# Mutating a minibinder against a Mycobacterium branderi transposase IS200-like domain-containing protein

Target sequence: MWSLGLHLVWSLKYRRAILGGRVAARCGELLVGIADEHGWQIVAKDVMPDHVDLLVRVGPADAPASVVRAFKGHTARVLRHEFP

Starting binder sequence: MKSKKEILRKIAEILRKNGFKVVLIDEDDGEVRAEKEIDGDNIKIKATYEDDDGLTIIVTGPFPPKEIRDKIKEIIKLMLAIVKED

Modelled complex:
């Protein structure tokens, strides 16, 4: 039992948008891409209009705060650019 | 609209009611840390809240049985409800 499970949840309290429809689909794609880039395994993901809920397996050298920053920061940056 | 301090206090209350030991409340950094030992494994929850960023929750520990995962999901749902009421 080598991998650690991280359960990551972040809300979008100050954004009225709205991970619904096309935006939610795109967010899901970005999450998968980020996991693939770092060699992390998504066990479950749920992109809701007001929050993201992610269960992911990471390596022993991956700091939880860095993992959530990678997912949250990149998705926010790309989504802001693509859906202004 | 709840203040950051009030949000952290309610989060800590939820965690305590669910058997977690609250080991840190940092009102300046907007952080609550709590732990619960279950069958010899330590489950850690870190909740951070910022006015411009919202709520972020990190649960770490060995991959728990489904019953424990379901309880954790319910706790997370309660915490999310606090910020949705804003």
């Amino acid at each position: 039992m080598w991998s650690l499970g991280l359960h990551l949840v972040w809300s979008l309290k100050y954004r009225r948008a709205i991970l619904g429809g096309r935006v939610a689909a795109r967010c899901g794609e970005l999450l998968v891409g980020i996991a693939d880039e770092h060699g992390w395994q998504i066990v479950a993901k749920d992109v809701m209009p007001d929050h993201v809920d992610l269960l992911v397996r990471v390596g022993p050298a991956d700091a939880p705060a860095s993992v959530v920053r990678a997912f949250k920061g990149h998705t926010a940056r790309v989504l802001r650019h693509e859906f202004p | 609209m709840k203040s950051k301090k009030e949000i952290l206090r309610k989060i800590a209350e939820i965690l305590r009611k669910n058997g977690f030991k609250v080991v840190l409340i940092d009102e300046d950094d907007g952080e609550v840390r709590a732990e619960k030992e279950i069958d010899g494994d330590n489950i850690k929850i870190k909740a951070t809240y910022e006015d411009d960023d919202g709520l972020t929750i990190i649960v770490t520990g060995p991959f728990p049985p489904k019953e424990i995962r379901d309880k954790i999901k319910e706790i997370i749902k309660l915490m999310l409800a606090i910020v949705k009421e804003d």

All structures here are computed, and every statement about binding is a prediction from a modelled interface, not a measurement.

## Y49->D, I57->W and K84->D

How does this mutant compare with the starting binder?

Result: Predicted binding is weaker. Binder K84 forms a salt bridge with target D50, whereas D84 puts two negative charges close together, a likely penalty. Binder position 49 also loses its hydrogen bond to target K13, and binder D53 its salt bridge to target K72. W57 keeps the backbone pairing with target V9 and adds side-chain contact. The starting binder remains the current lead.

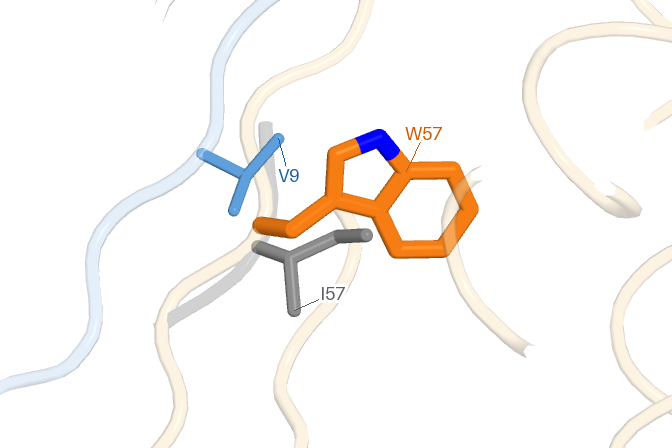
Binder I57->W beside target V9, with the old side chain gray, the new one orange and target residues blue. The close-ups each come from a single predicted structure, whose polar contacts are dashed; the text counts only contacts that most of the models share.

## D51->A

What does removing this loop charge do?

Result: Predicted affinity is essentially unchanged. Binder D51 has no lasting target contact, and alanine only grazes target K13, so the charge seems to matter little. The replacement is not kept.

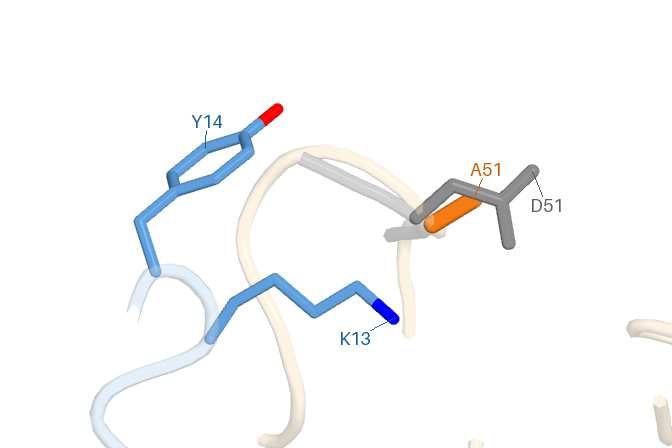
Binder D51->A with target K13 and Y14.

## Y49->F, D51->S, I57->A and I76->T

How do these smaller side chains fare?

Result: The mutant scores about level with the current lead and is not adopted. Binder F49 cannot hydrogen-bond to target K13, suggesting that this bond is dispensable. A57 still pairs with target V9, since that pairing uses only backbone atoms. On the binder's second helix, T76 keeps contact with target V9 but not H7, which binder I72 now touches, perhaps in compensation.

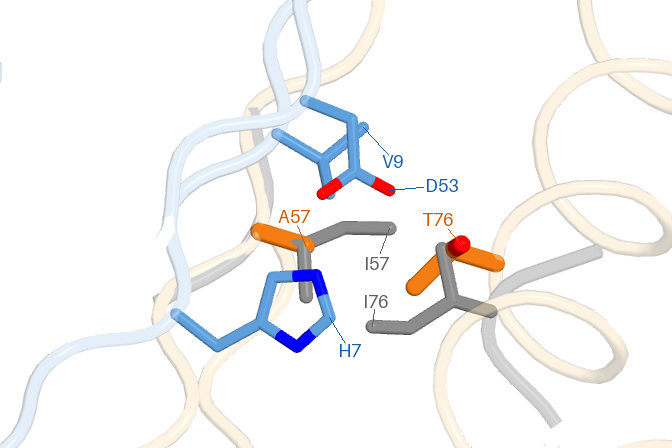
Binder I57->A and I76->T with target H7, V9 and D53.

## E50->V, T56->F, T60->I and K84->H

What follows from a less polar binder surface?

Result: The combination is computed to be unfavorable and is dropped. Binder T56, on the fourth strand, rests against target W10 and hydrogen-bonds to target K72. Phenylalanine keeps W10 and reaches target V68, but has no hydroxyl for K72. H84 trades the salt bridge with target D50 for a hydrogen bond. These polar losses may outweigh the added packing. Binder I60 keeps threonine's partners, and V50 stays clear of the target.

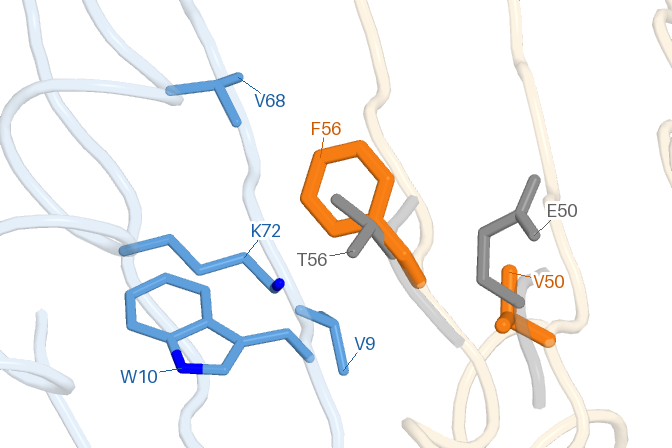
Binder T56->F and E50->V with target V9, W10, V68 and K72.

## I43->V, T60->V, G61->M and K73->Q

How does a mutant altered at the end of the fourth strand compare?

Result: Predicted affinity is higher, and this becomes the current lead. Binder V60 adds target L4 to threonine's partners, L6 and P64, a nonpolar patch suited to valine. Where binder G61 only brushes the target, M61 forms a backbone hydrogen bond with target G5 and lies against G5 and H7. This longer strand pairing plausibly helps, although no replacement is isolated. Binder V43 makes no steady contact, and Q73 touches target H7 less than lysine does.

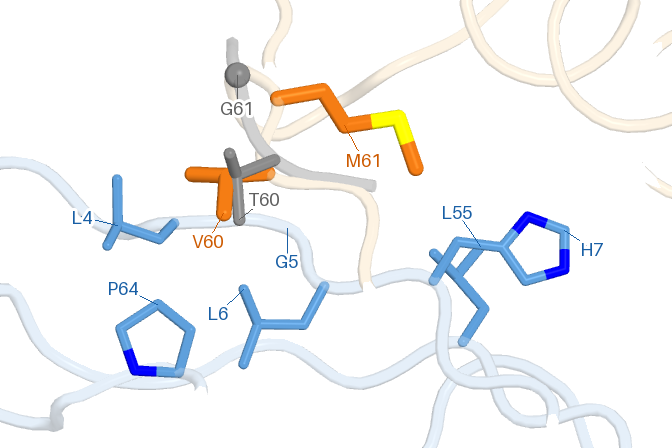
Binder T60->V and G61->M with target L4, G5, L6, H7, L55 and P64.

## M1->H, N42->L and R69->L

What do these scattered replacements do together?

Result: They are predicted to boost binding, and all are carried forward. Binder positions 1 and 42 stay off the target, while position 69, on the second helix, contacts target L55 as either arginine or leucine. The contacts do not explain the gain.

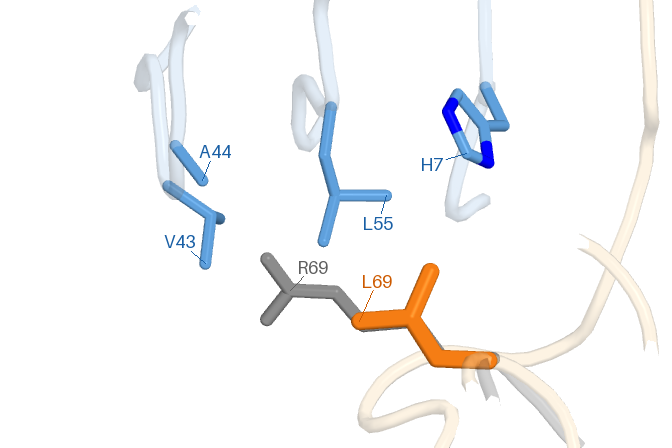
Binder R69->L with target H7, V43, A44 and L55.

## T56->W, I57->W and M61->T

How does the fourth strand respond to these replacements?

Result: Predicted binding is far weaker, so the current lead stands. The binder settles in a different position. W57 meets target V68 instead of pairing with target V9, W56 loses the hydrogen bond to target K72, and T61 no longer pairs with target G5. Binder L55 also loses its bonds to target S11. W57 keeps its pairing in the first mutant, so that replacement alone may not explain the disruption.

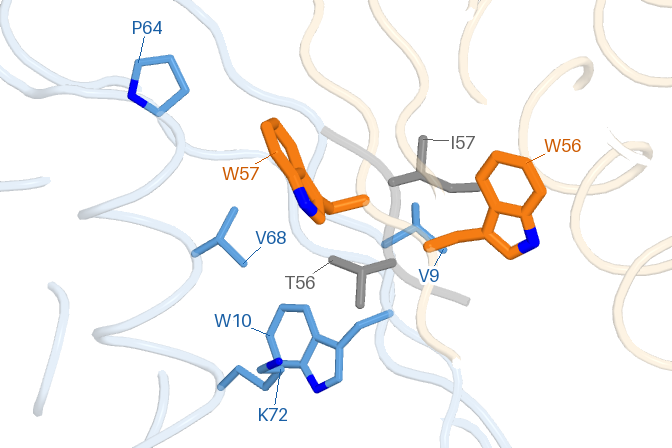
Binder I57->W and T56->W with target V9, W10, P64, V68 and K72.

## K2->L, K84->R and E85->A

What happens with replacements near the two chain ends?

Result: The mutant is computed to be about neutral and is not kept. Binder R84 preserves the salt bridge with target D50 and adds a hydrogen bond to target H51, so either positive residue appears to serve. Binder positions 2 and 85 have no steady target partners before or after.

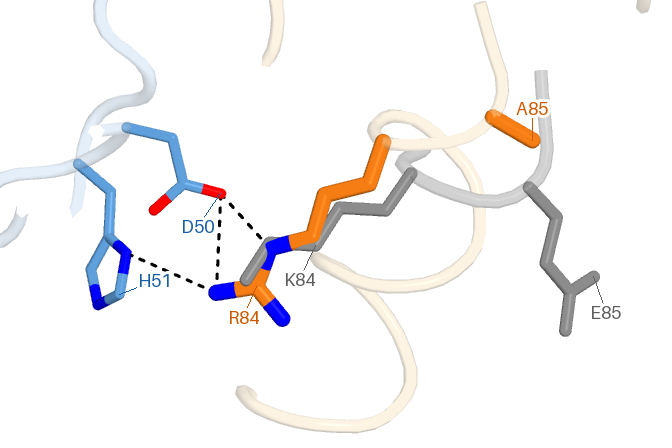
Binder K84->R and E85->A with target D50 and H51.

## V59->Y, V60->Y and L80->S

How do strand tyrosines and a helix serine fare?

Result: Predicted affinity is far lower, and the complex cannot be modelled reliably. In the current lead, which is retained, binder V59 pairs with target H7, V60 sits against target L4, L6 and P64, and L80 covers target V9 and H51. Tyrosines may crowd the paired strands, while serine offers little nonpolar surface, but no dependable structure confirms this.

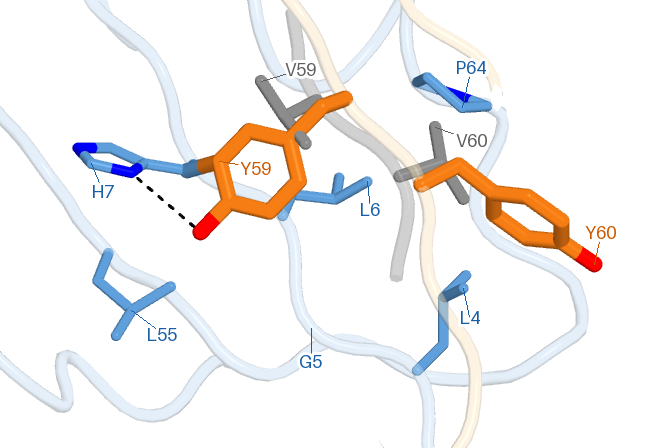
Binder V59->Y and V60->Y with target L4, G5, L6, H7, L55 and P64.

## L69->D

What does a negative charge do at this helix position?

Result: It is computed to be favorable, and the mutant becomes the current lead. Binder D69 keeps contact with target L55 and adds a hydrogen bond to target H7, which leucine's side chain cannot make. Binder F63 also gains contact with target L4. As the only replacement, aspartate earns the credit, probably by giving the histidine a polar partner.

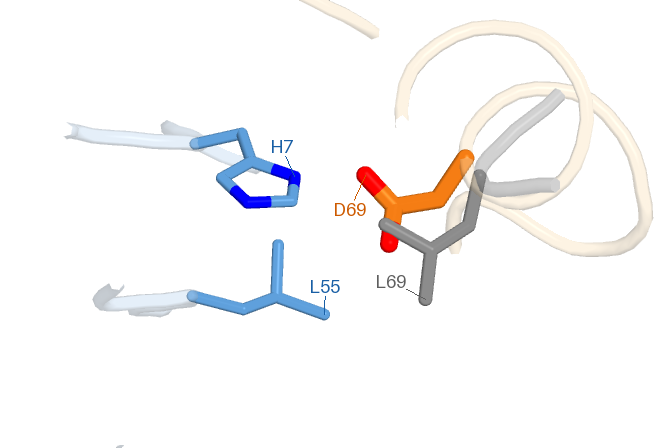
Binder L69->D with target H7 and L55.

## I58->M, V59->I and F63->I

Are these nonpolar side chains interchangeable?

Result: The mutant scores below the current lead and is set aside. Binder F63, in the loop after the fourth strand, spreads across target S3, L4, G5, V43 and R57. Isoleucine keeps G5 and V43 and gains target L55, but loses the rest. Binder V60 and M61 lose packing too. M58 adds target L6 and I59 keeps valine's contacts, so the thinner coverage around positions 60 to 63 is the likelier cause.

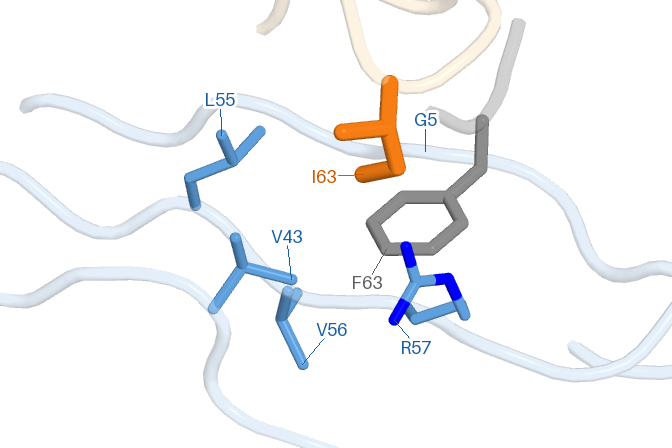
Binder F63->I with target G5, V43, L55, V56 and R57, the old binder laid onto the new pose.

## D52->W, V59->Y and I72->Q

What comes of altering loop, strand and helix together?

Result: Predicted binding is much weaker, with no trustworthy placement of the binder, and the mutant is discarded. In the current lead, binder D52 only skims target K13 and I72 only skims target H7, whereas V59 lies within the strand pairing. Both mutants carrying Y59 lack a reliable model, which casts suspicion on it without isolating it.

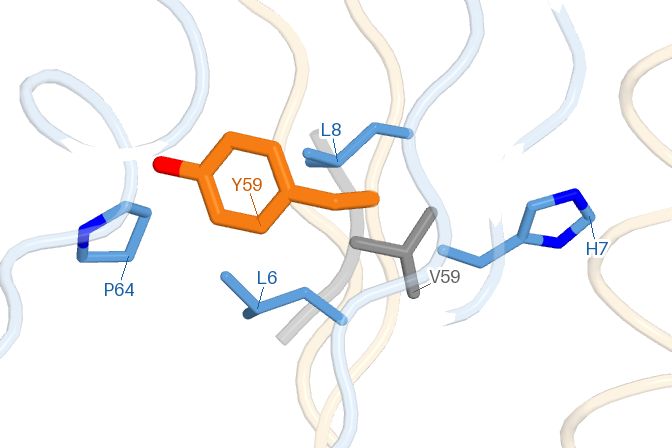
Binder V59->Y with target L6, H7, L8 and P64.

## V59->F, M61->L and I76->H

How do these replacements around target H7 fare?

Result: They are predicted to diminish binding sharply and are not kept. Binder F59 and L61 keep their backbone bonds to target H7 and G5, respectively, but both lose side-chain packing against H7. Binder H76 still touches target H7 and V9, though it is more polar than isoleucine, and D69 loses target L55. Backbone pairing apparently needs well-fitted side chains around it.

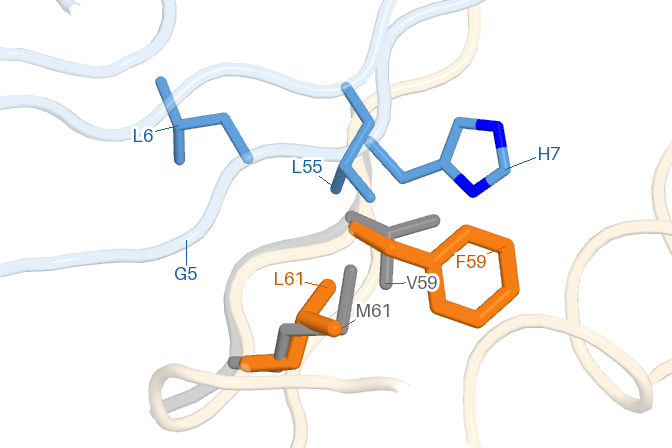
Binder M61->L and V59->F with target G5, L6, H7 and L55.

## L55->M, F63->Y and L80->F

What do these modest enlargements do?

Result: Predicted affinity is lower, and the current lead stays. Binder M55 keeps the backbone-mediated bonds to target S11. Y63 holds target L4, V43 and R57 but loses S3 and G5. F80 keeps target V9 while exchanging H51 for W10, and binder I57 loses its packing against V9. The larger side chains at 63 and 80 may fit less snugly.

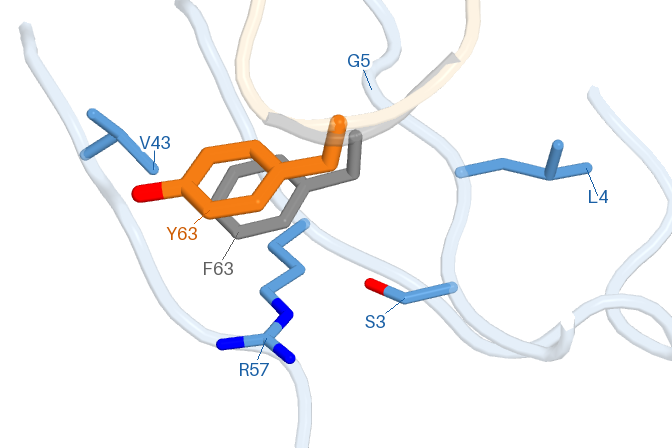
Binder F63->Y with target S3, L4, G5, V43 and R57.

## F63->R, D69->R and K84->R

How does arginine fare at these positions?

Result: The mutant scores below the current lead and is not adopted. Binder R63 loses all of phenylalanine's steady contacts, perhaps because a positive charge suits neither the nonpolar patch nor target R57. R69 keeps target L55 but lacks the hydrogen bond to target H7, although binder Q73 now makes one. R84 keeps its salt bridge, as in the earlier neutral mutant, so positions 63 and 69 are the likelier causes.

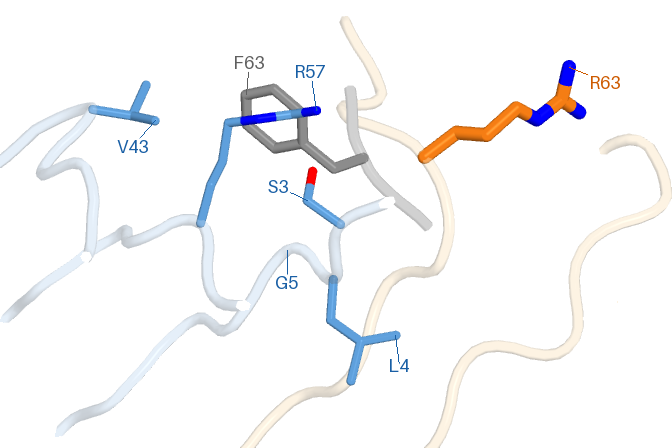
Binder F63->R with target S3, L4, G5, V43 and R57.

## L55->S, I57->Q and D69->N

What do uncharged polar side chains do here?

Result: The combination is computed to be strongly unfavorable and is dropped. The strand slips, with binder T56 taking over the bonds to target S11 from position 55. S55 turns to target K72, and Q57 leaves target V9 for V68. Binder N69 still hydrogen-bonds to target H7 but loses target L55. The nonpolar residues at binder positions 55 and 57 may help hold the strands in register.

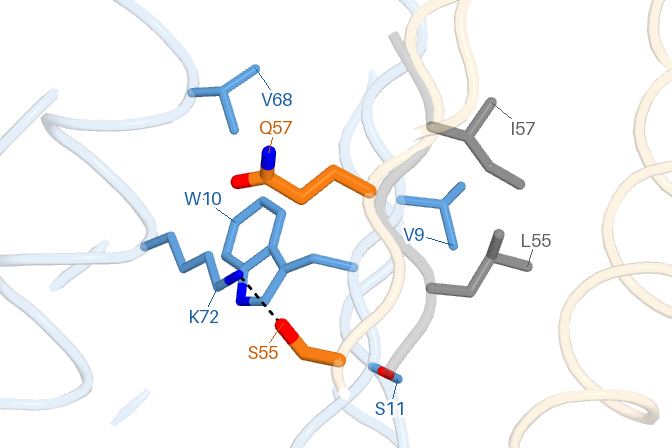
Binder I57->Q and L55->S with target V9, W10, S11, V68 and K72.

## T56->M, I57->W, P62->D and D69->S

How does this mix of strand, loop and helix replacements compare?

Result: It scores far below the current lead and is not kept. The pairing slides by one residue, so binder M56 bonds to target S11, I58 to target V9 and D62 to target G5. W57 lies against target W10, V68 and K72, and S69 loses steady contact altogether. Tryptophan may prefer that face of the target, encouraging the slip when position 56 also changes.

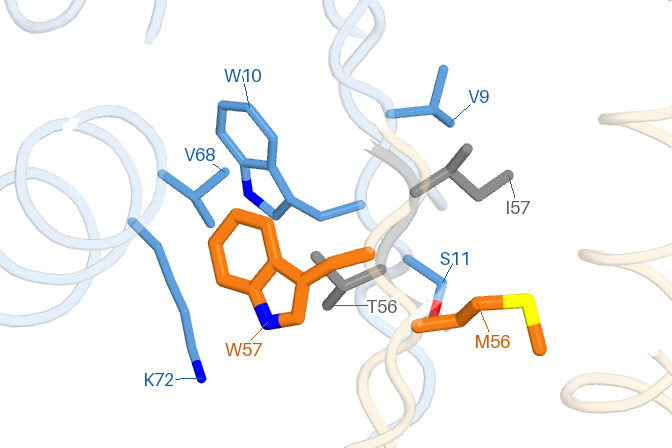
Binder I57->W and T56->M with target V9, W10, S11, V68 and K72.

## I57->R, F63->Y and Q73->N

What happens when these positions become more polar?

Result: Predicted binding is far weaker, no dependable complex emerges, and the current lead is retained. Binder R57 would put a charge where isoleucine meets nonpolar target V9, making it the main suspect. Y63 appears in an earlier mutant that still models in place, and binder Q73 has only marginal contact with target H7.

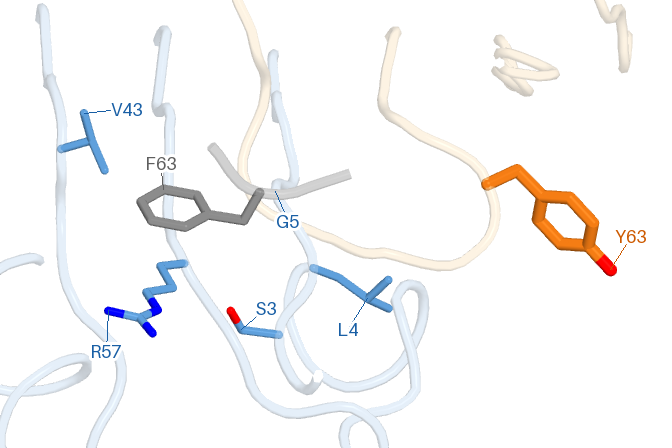
Binder F63->Y with target S3, L4, G5, V43 and R57, the mutant laid onto the earlier design's pose.

## The best design

The best design is the L69->D mutant, which scores far above the starting binder and has a confidently modelled interface. Relative to the start, it carries M1->H, N42->L, I43->V, T60->V, G61->M, R69->D and K73->Q.

Final binder sequence: HKSKKEILRKIAEILRKNGFKVVLIDEDDGEVRAEKEIDGDLVKIKATYEDDDGLTIIVVMPFPPKEIDDKIQEIIKLMLAIVKED

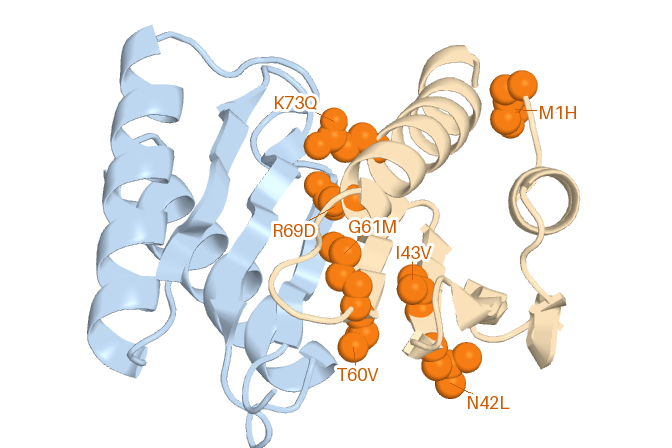
The whole final complex, with the target pale blue, the binder pale orange and side chains that differ from the start as orange spheres.

## What this target wants

The predictions favor a binder strand whose positions 55, 57, 59 and 61 pair through the backbone with target S11, V9, H7 and G5. Nonpolar side chains suit this strand, with leucine at 55, isoleucine at 57 and 58, valine at 59 and 60, and methionine at 61. Beyond it, binder F63 covers the patch around target L4 and V43, while I76 and L80 cover target V9.

Polar partners are favored at specific places. Binder D69 hydrogen-bonds to target H7, binder D53 and T56 engage target K72, and lysine or arginine at binder position 84 meets target D50.

The predictions disfavor aromatics at binder position 59, large or charged replacements at 57, replacing T56 or F63, and a negative charge at 84. These cautions come from mutants with several replacements, so each is an inference.